# Mutating a minibinder against a DUF3850 domain-containing protein

The target is a DUF3850 domain-containing protein from Bradyrhizobium elkanii, possibly a single domain of it.

Target sequence: MTEHVLKCWPVYFDALASGMKNFEVRKDDRGFQKGDTLLLQRTRPNDLYRVETDYHGKVCHELRFAINWILTGGQFGIEPGYVVLALHRLAMPAVVSSSPKPFVKDQAHRERIEKGE

Starting sequence of the helical, 70-residue binder: SKRIDEIIRQISEDDELFGRVISRLGLREVAKSPNSKAKLEELKQFARAINAEDFVELLEQLEEAIAEEQ

Structure prediction before any mutation:
């Protein structure tokens, strides 16, 4: 089982996030296999080749999927060398240290810094 | 062939996002193929994997129409 980290343009990412879309067309340059996972990282609306990050420089919009089925290209009008991946949405992994241990002093401070400037 | 063409048109129009991936010409070539049943089964399995039940039903109708012309 392999996890593939891929960029995803906002329009396709948002369609996957909503459940409107549950497949992806990709060049098969990674050897995708059933049971592999995708970690999709949303790119910036104003720079489609750069992953969107938050204020701290961390990737902030991700989706994880299992590959349930693969349709190989070279048929049905699909370009040879491409595949269509049937995707099943997975939960993001539980954070191992994410037990609700309050780390209160900085978190309350951050929560008051919202859209209000 | 008239029924086959109509079903292919419905497939292309019924699933906006996935319908852009497969082409009417590609489906027409499958319909003429001696291995049409195996190809349609492959496509039905993918459609089931993405929960496109309307698409599966249309593919079954296409399969029936092909069999009737033989």

The target's site combines largely nonpolar strand residues (Phe23, Val25, Trp69 to Thr72, Val84 to Ala86) with the loop segments Met20 to Asn22 and Gln75 to Ile78.

None of these binders has been made or assayed; all structures and outcomes are computed. Each step is compared with the parent sequence, the best design up to that point.

## Step 1: S36A

Is S36A a gain, a loss or neutral for predicted binding?

Result: Neutral, and the mutation is not kept. Binder position 36, in helix 4, makes no lasting contact with the target as either serine or alanine.

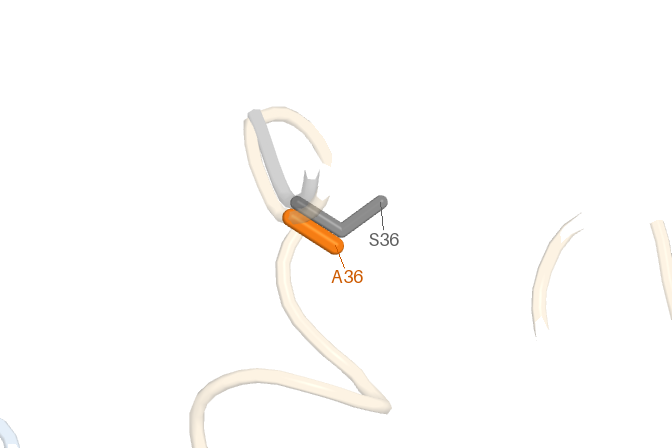
S36A, with the old side chain gray and the new one orange; target residues, blue in close-ups, are too distant to appear here. Dashes in these pictures mark polar contacts in a single prediction; a bond that most other predictions lack is treated as absent in the text.

## Step 2: L43F

In which direction is L43F expected to shift affinity?

Result: Sharply downward in the prediction, so leucine stays. Binder Leu43, in helix 4, rests against target Phe76. Phenylalanine also reaches target Leu71, but other contacts shift: binder Leu27 replaces Lys39 against Phe76, and binder Ile50 loses target Phe23. The larger ring may crowd a space that leucine already fills.

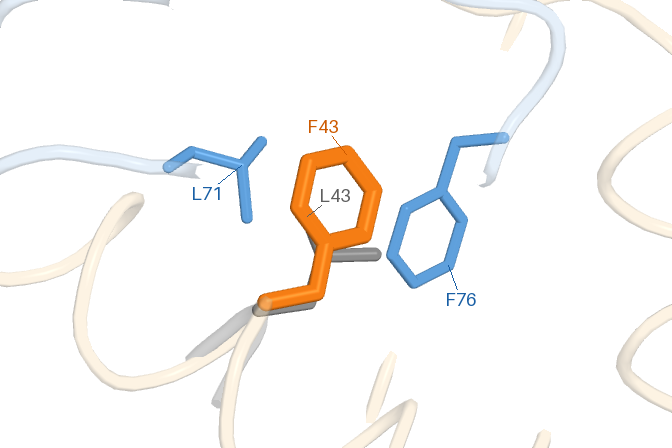
L43F with target Leu71 and Phe76.

## Step 3: I50D

Does I50D weaken or strengthen the modelled association?

Result: It greatly weakens it in the model and is dropped. Binder Ile50, in helix 4, nestles among target Asn22, Phe23 and Ala86, with a backbone hydrogen bond to Asn22. With aspartate, the binder cannot be placed reliably, plausibly because burying a charge on this largely nonpolar patch is costly.

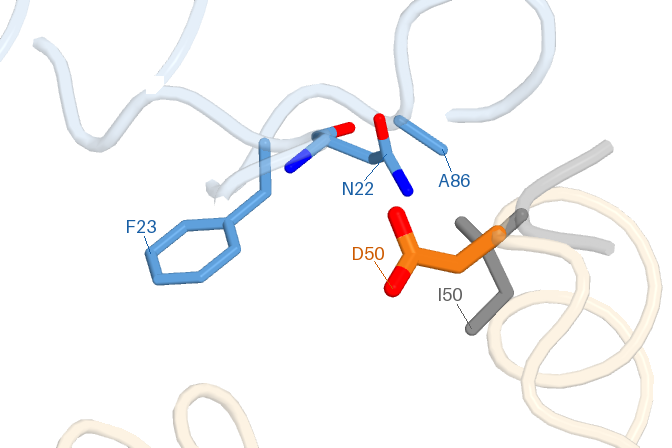
I50D with target Asn22, Phe23 and Ala86.

## Step 4: I50Q

Should I50Q be labelled gain, loss or neutral?

Result: A large loss in predicted binding, so isoleucine stays. Again no dependable bound arrangement emerges. Glutamine is uncharged, so charge alone cannot explain both results; the patch around target Phe23 and Ala86 seems to need isoleucine's nonpolar shape.

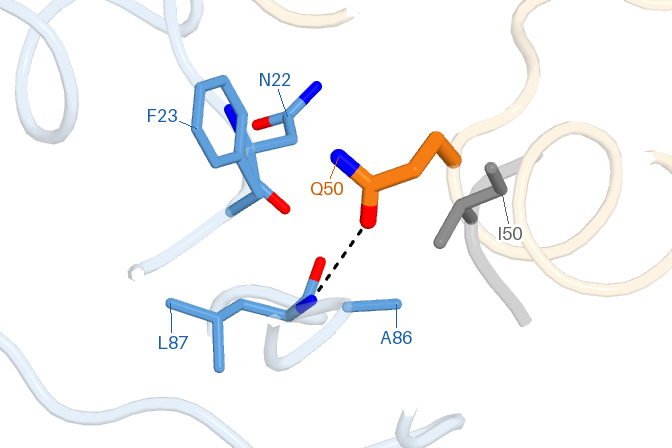
I50Q with target Asn22, Phe23, Ala86 and Leu87.

## Step 5: S12L

Which way does S12L move computed affinity?

Result: Upward; predicted affinity rises, and S12L enters the parent sequence. Neither side chain at this helix 1 position holds a target contact, but binder Ile22 now reaches target Ile78. Leucine favors helices more than serine does and may adjust the binder's own packing, an indirect route to a better fit.

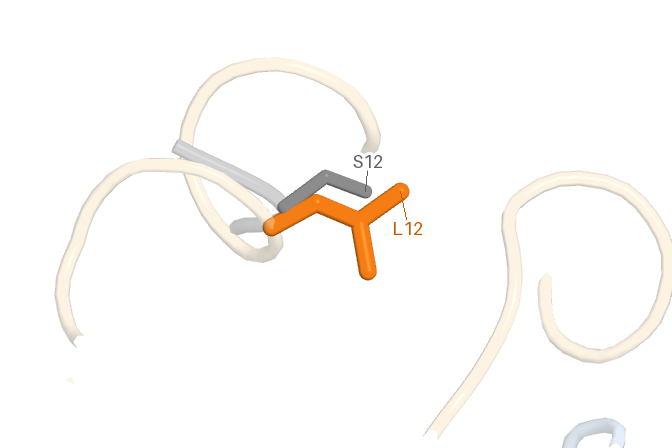
S12L, with the old binder overlaid on the new pose and no target residue near enough to draw.

## Step 6: E64Q

Is E64Q predicted to weaken or strengthen the association?

Result: It does neither in the model, and the parent sequence stands. Binder position 64, in helix 5, has no persistent target contact with or without its negative charge.

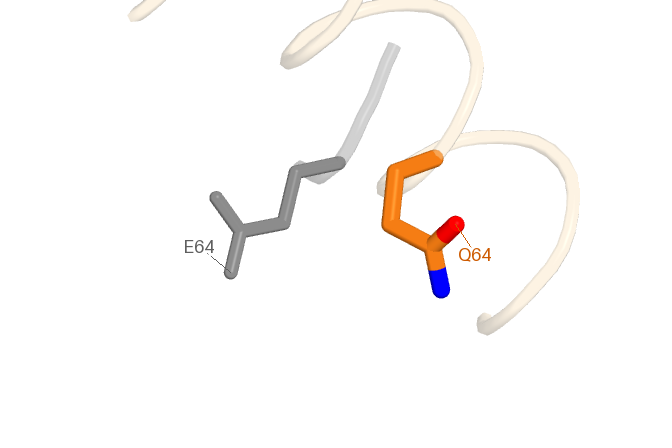
E64Q, with no target residue within drawing range.

## Step 7: E42R

Does E42R count as gain, loss or neutral?

Result: A large predicted loss, and it is discarded. Binder Glu42, in helix 4, lies against target Leu71 and hydrogen-bonds to target Gln75. Arginine only grazes Gln75, and binder Leu17 loses target Phe23. Glutamate accepts hydrogen bonds, whereas the longer arginine side chain donates them, which may spoil the pairing.

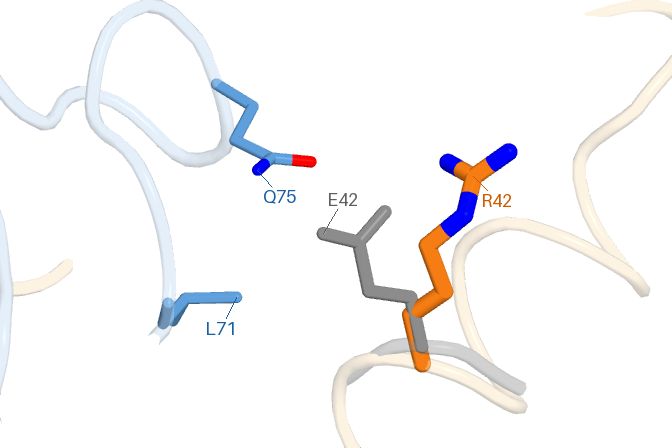
E42R with target Leu71 and Gln75.

## Step 8: E16P

In which direction does E16P shift affinity in the model?

Result: Upward; affinity is expected to rise, and E16P joins S12L in the parent sequence. Binder position 16, in helix 2, has no steady partner on the target before or after, so contacts do not explain the gain. Proline might stiffen the backbone beside binder Leu17, an interface residue.

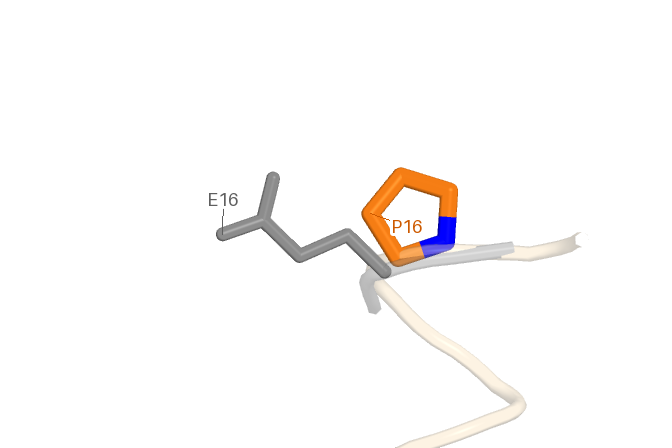
E16P, with no target residue close enough to show.

## Step 9: V56A

Does V56A loosen or tighten the predicted association?

Result: It loosens it in the model, so valine stays. Neither residue at this helix 5 position engages the target consistently. Trimming the side chain may weaken packing within the binder, though the contacts give no direct explanation.

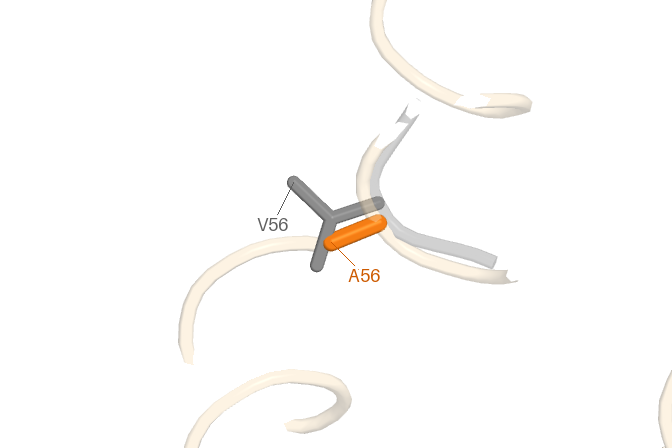
V56A, with no target residue near enough to appear.

## Step 10: S23K

Is S23K a gain, a loss or neutral?

Result: A loss in computed binding, so serine stays. Binder Ser23, in a loop, forms a backbone-to-backbone hydrogen bond with target Phe76. Lysine keeps that bond and adds contact with target Gly77. The contacts therefore do not account for the loss; perhaps a small residue suits this loop better.

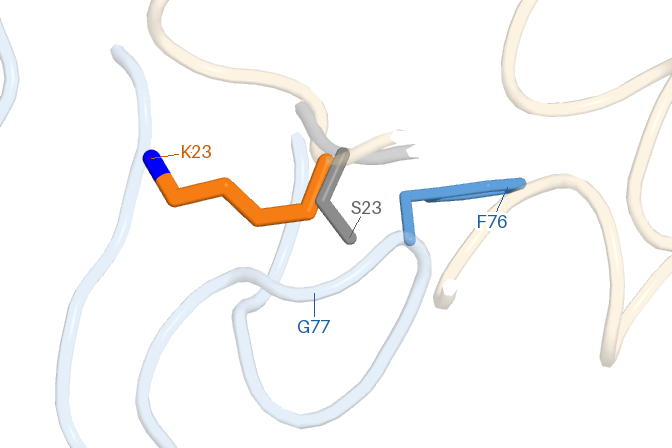
S23K with target Phe76 and Gly77.

## Step 11: R20E

Which way is R20E expected to move affinity?

Result: Downward; predicted affinity drops, and arginine stays. Binder Arg20, in helix 2, has no stable target contact, while glutamate brushes target Asp106, Gln107 and Arg110. The charge reversal may be unfavorable, but with both an acid and a base nearby, these faint contacts leave the cause open.

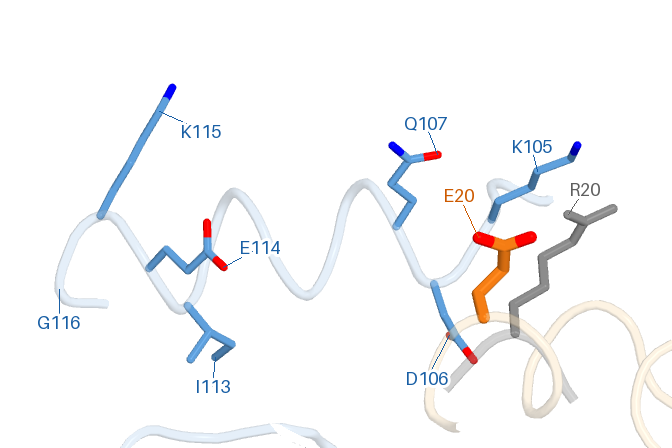
R20E with target residues including Lys105, Asp106, Gln107 and Glu114.

## Step 12: E42R

With Pro16 now in the parent sequence, does E42R weaken or strengthen the association?

Result: It greatly weakens the modelled association and is again discarded. Arginine only skims target Trp69, Leu71 and Gln75, giving up glutamate's packing on Leu71 and hydrogen bond to Gln75. The same outcome in both backgrounds suggests a local mismatch.

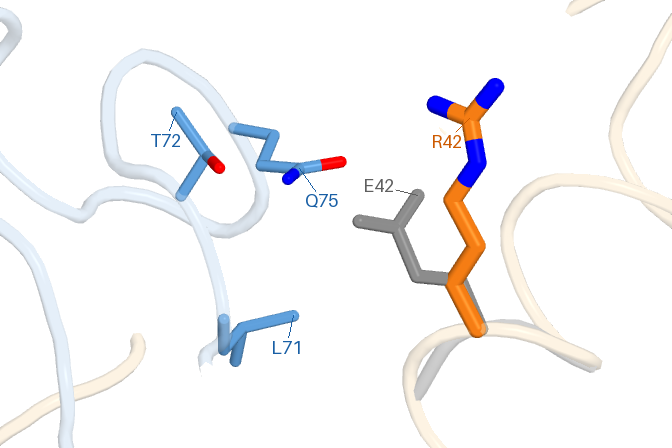
E42R with target Leu71, Thr72 and Gln75.

## Step 13: V21N+Q45M+F46L

Should V21N+Q45M+F46L be labelled gain, loss or neutral?

Result: A large loss in predicted binding; none is kept. Binder Val21, in helix 2, sits against target Phe23, Val25 and Ile78, whereas polar asparagine makes only glancing contacts. In helix 4, Met45 keeps glutamine's contact with target Trp69. Leu46 retains target Trp69, Leu71 and Val84 but lacks phenylalanine's reach to Leu85 and Ala86.

Binder Leu17, Ile22 and Glu42 also lose their packing on target Lys21, Ile78 and Leu71, respectively. Thinner nonpolar coverage is a likely cause, but no single mutation can be blamed.

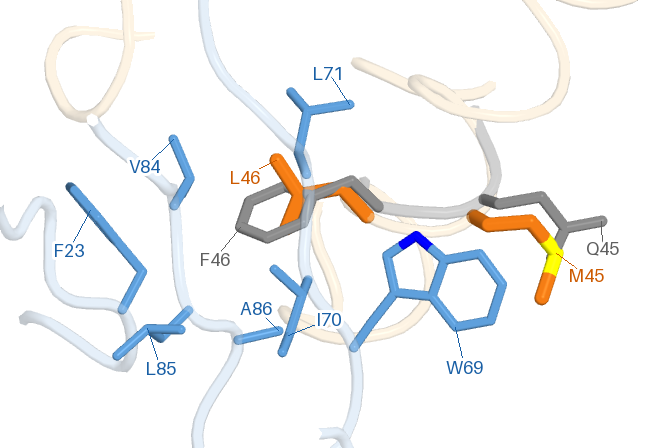
F46L and Q45M with target residues including Trp69, Leu71, Val84, Leu85 and Ala86.

## Step 14: G26L

In which direction does G26L shift computed affinity?

Result: Steeply downward in the prediction, so glycine stays. Binder Gly26, in helix 3, lightly touches target Phe76 and Gly77, and the leucine variant has no trustworthy placement. There may be no room for a side chain here, or the backbone may need a conformation that favors glycine.

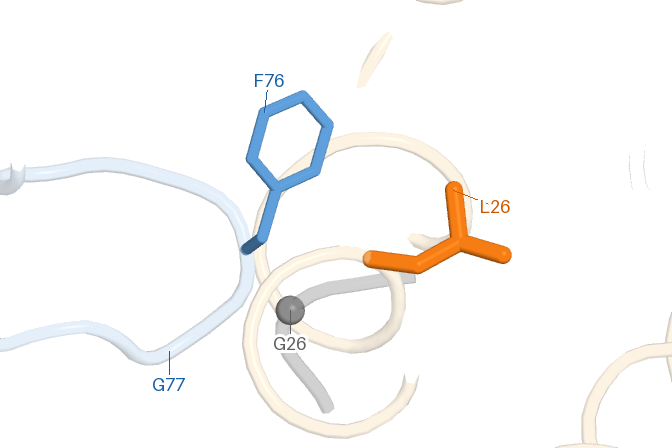
G26L overlaid on the earlier design's pose, with target Phe76 and Gly77.

## Step 15: R20E+L43N+I50L

Does R20E+L43N+I50L weaken or strengthen the association?

Result: It greatly weakens the predicted association, and the parent sequence stands. The complex is too uncertain to assign new contacts. R20E is unfavorable alone, L43N makes a partner of target Phe76 polar, and I50L changes the branching that fits target Phe23 and Ala86. Any of them could contribute.

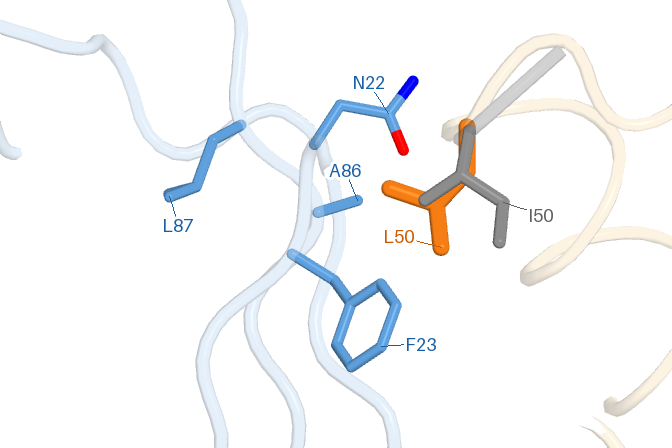
I50L overlaid on the earlier design's pose, with target Asn22, Phe23, Ala86 and Leu87.

## Step 16: I11M+D14S+A67E

Is I11M+D14S+A67E a gain, a loss or neutral?

Result: A gain in predicted binding, and all three enter the parent sequence. Binder positions 11 and 14, in helix 1, and 67, in helix 5, make no sustained target contact before or after. Elsewhere, binder Leu27 replaces Lys39 against target Phe76. That exchange also accompanies the unfavorable L43F, so it is not a sufficient explanation, and the credit belongs to the set.

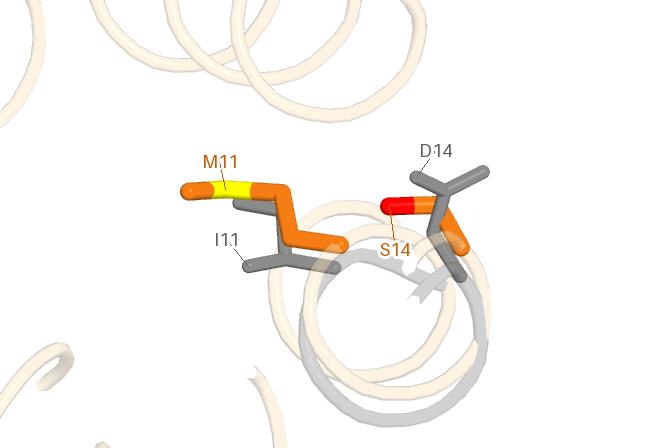
I11M and D14S, with no target residue close enough to draw.

## Step 17: Q45W+A49K+I50V

Which way does Q45W+A49K+I50V move affinity in the model?

Result: Downward; predicted affinity falls a long way, and none is kept. In helix 4, binder positions 45 and 49 still meet target Trp69. Val50 keeps target Asn22 and Ala86 but loses Phe23 and the backbone hydrogen bond. Binder Lys39 also returns to target Phe76 in place of Leu27. Valine may underfill the patch, although its bulkier new neighbors could equally be responsible.

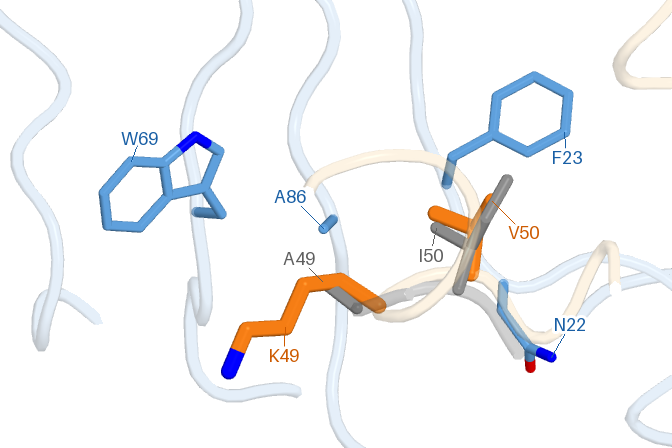
I50V and A49K with target Asn22, Phe23, Trp69 and Ala86.

## Step 18: I22Q

Is I22Q expected to weaken or strengthen the association?

Result: It greatly weakens it in the model, so isoleucine stays. Binder Ile22, in a loop, presses against target Phe76 and Ile78; glutamine holds neither. Binder Arg24 and Leu25 pick up target Gly77 and Phe76, respectively, while binder Leu17 loses target Met20 and Lys21, and binder Val21 loses target Phe23. Removing this nonpolar anchor appears to shift the surrounding interface.

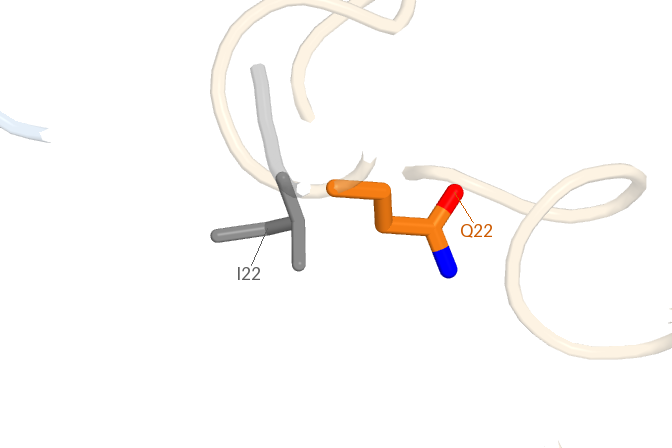
I22Q, with the old binder overlaid on the new pose and no target residue near enough to show.

## The final design

The best design carries I11M+S12L+D14S+E16P+A67E. It is predicted to bind far better than the starting binder, with a confidently modelled interface.

Final sequence: SKRIDEIIRQMLESDPLFGRVISRLGLREVAKSPNSKAKLEELKQFARAINAEDFVELLEQLEEAIEEEQ

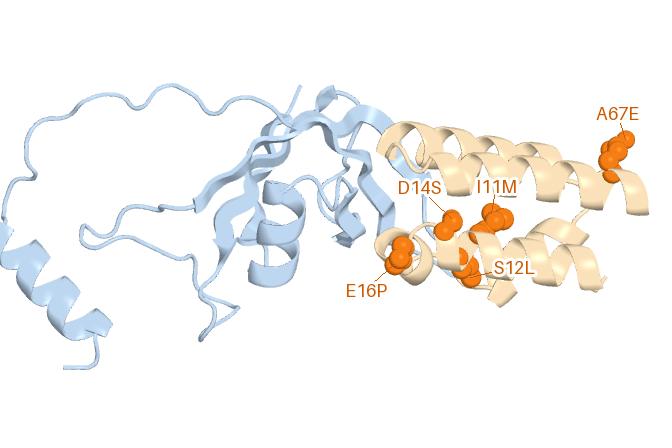
The whole final complex, with the target pale blue, the binder pale orange and side chains that differ from the start as orange spheres.

## What this target wants from a binder

The predictions favor closely fitted nonpolar side chains. Across the target's strands, binder Phe46 lays an aromatic ring on Trp69 to Leu71 and Val84 to Ala86, while binder Gln45 and Ala49 meet target Trp69. Binder Leu17, Phe18, Val21 and Ile50 gather around target Phe23, and binder Ile22, Leu27, Val30 and Leu43 surround target Phe76. Single mutations support isoleucine at 22 and 50 and leucine at 43; the case for Val21 and Phe46 rests on contacts and a combined change.

The models also favor binder Glu42 for its hydrogen bond to target Gln75, serine at binder position 23, where the backbone pairs with target Phe76, and glycine at 26.

In the binder, they disfavor polar residues at 22 or 50, extra bulk at 26 or 43, and arginine at 42, with smaller penalties for Glu20, Lys23 and Ala56. Every retained mutation lies at a position without steady target contact, so the predictions favor preserving the contact residues while refining the helices that support them.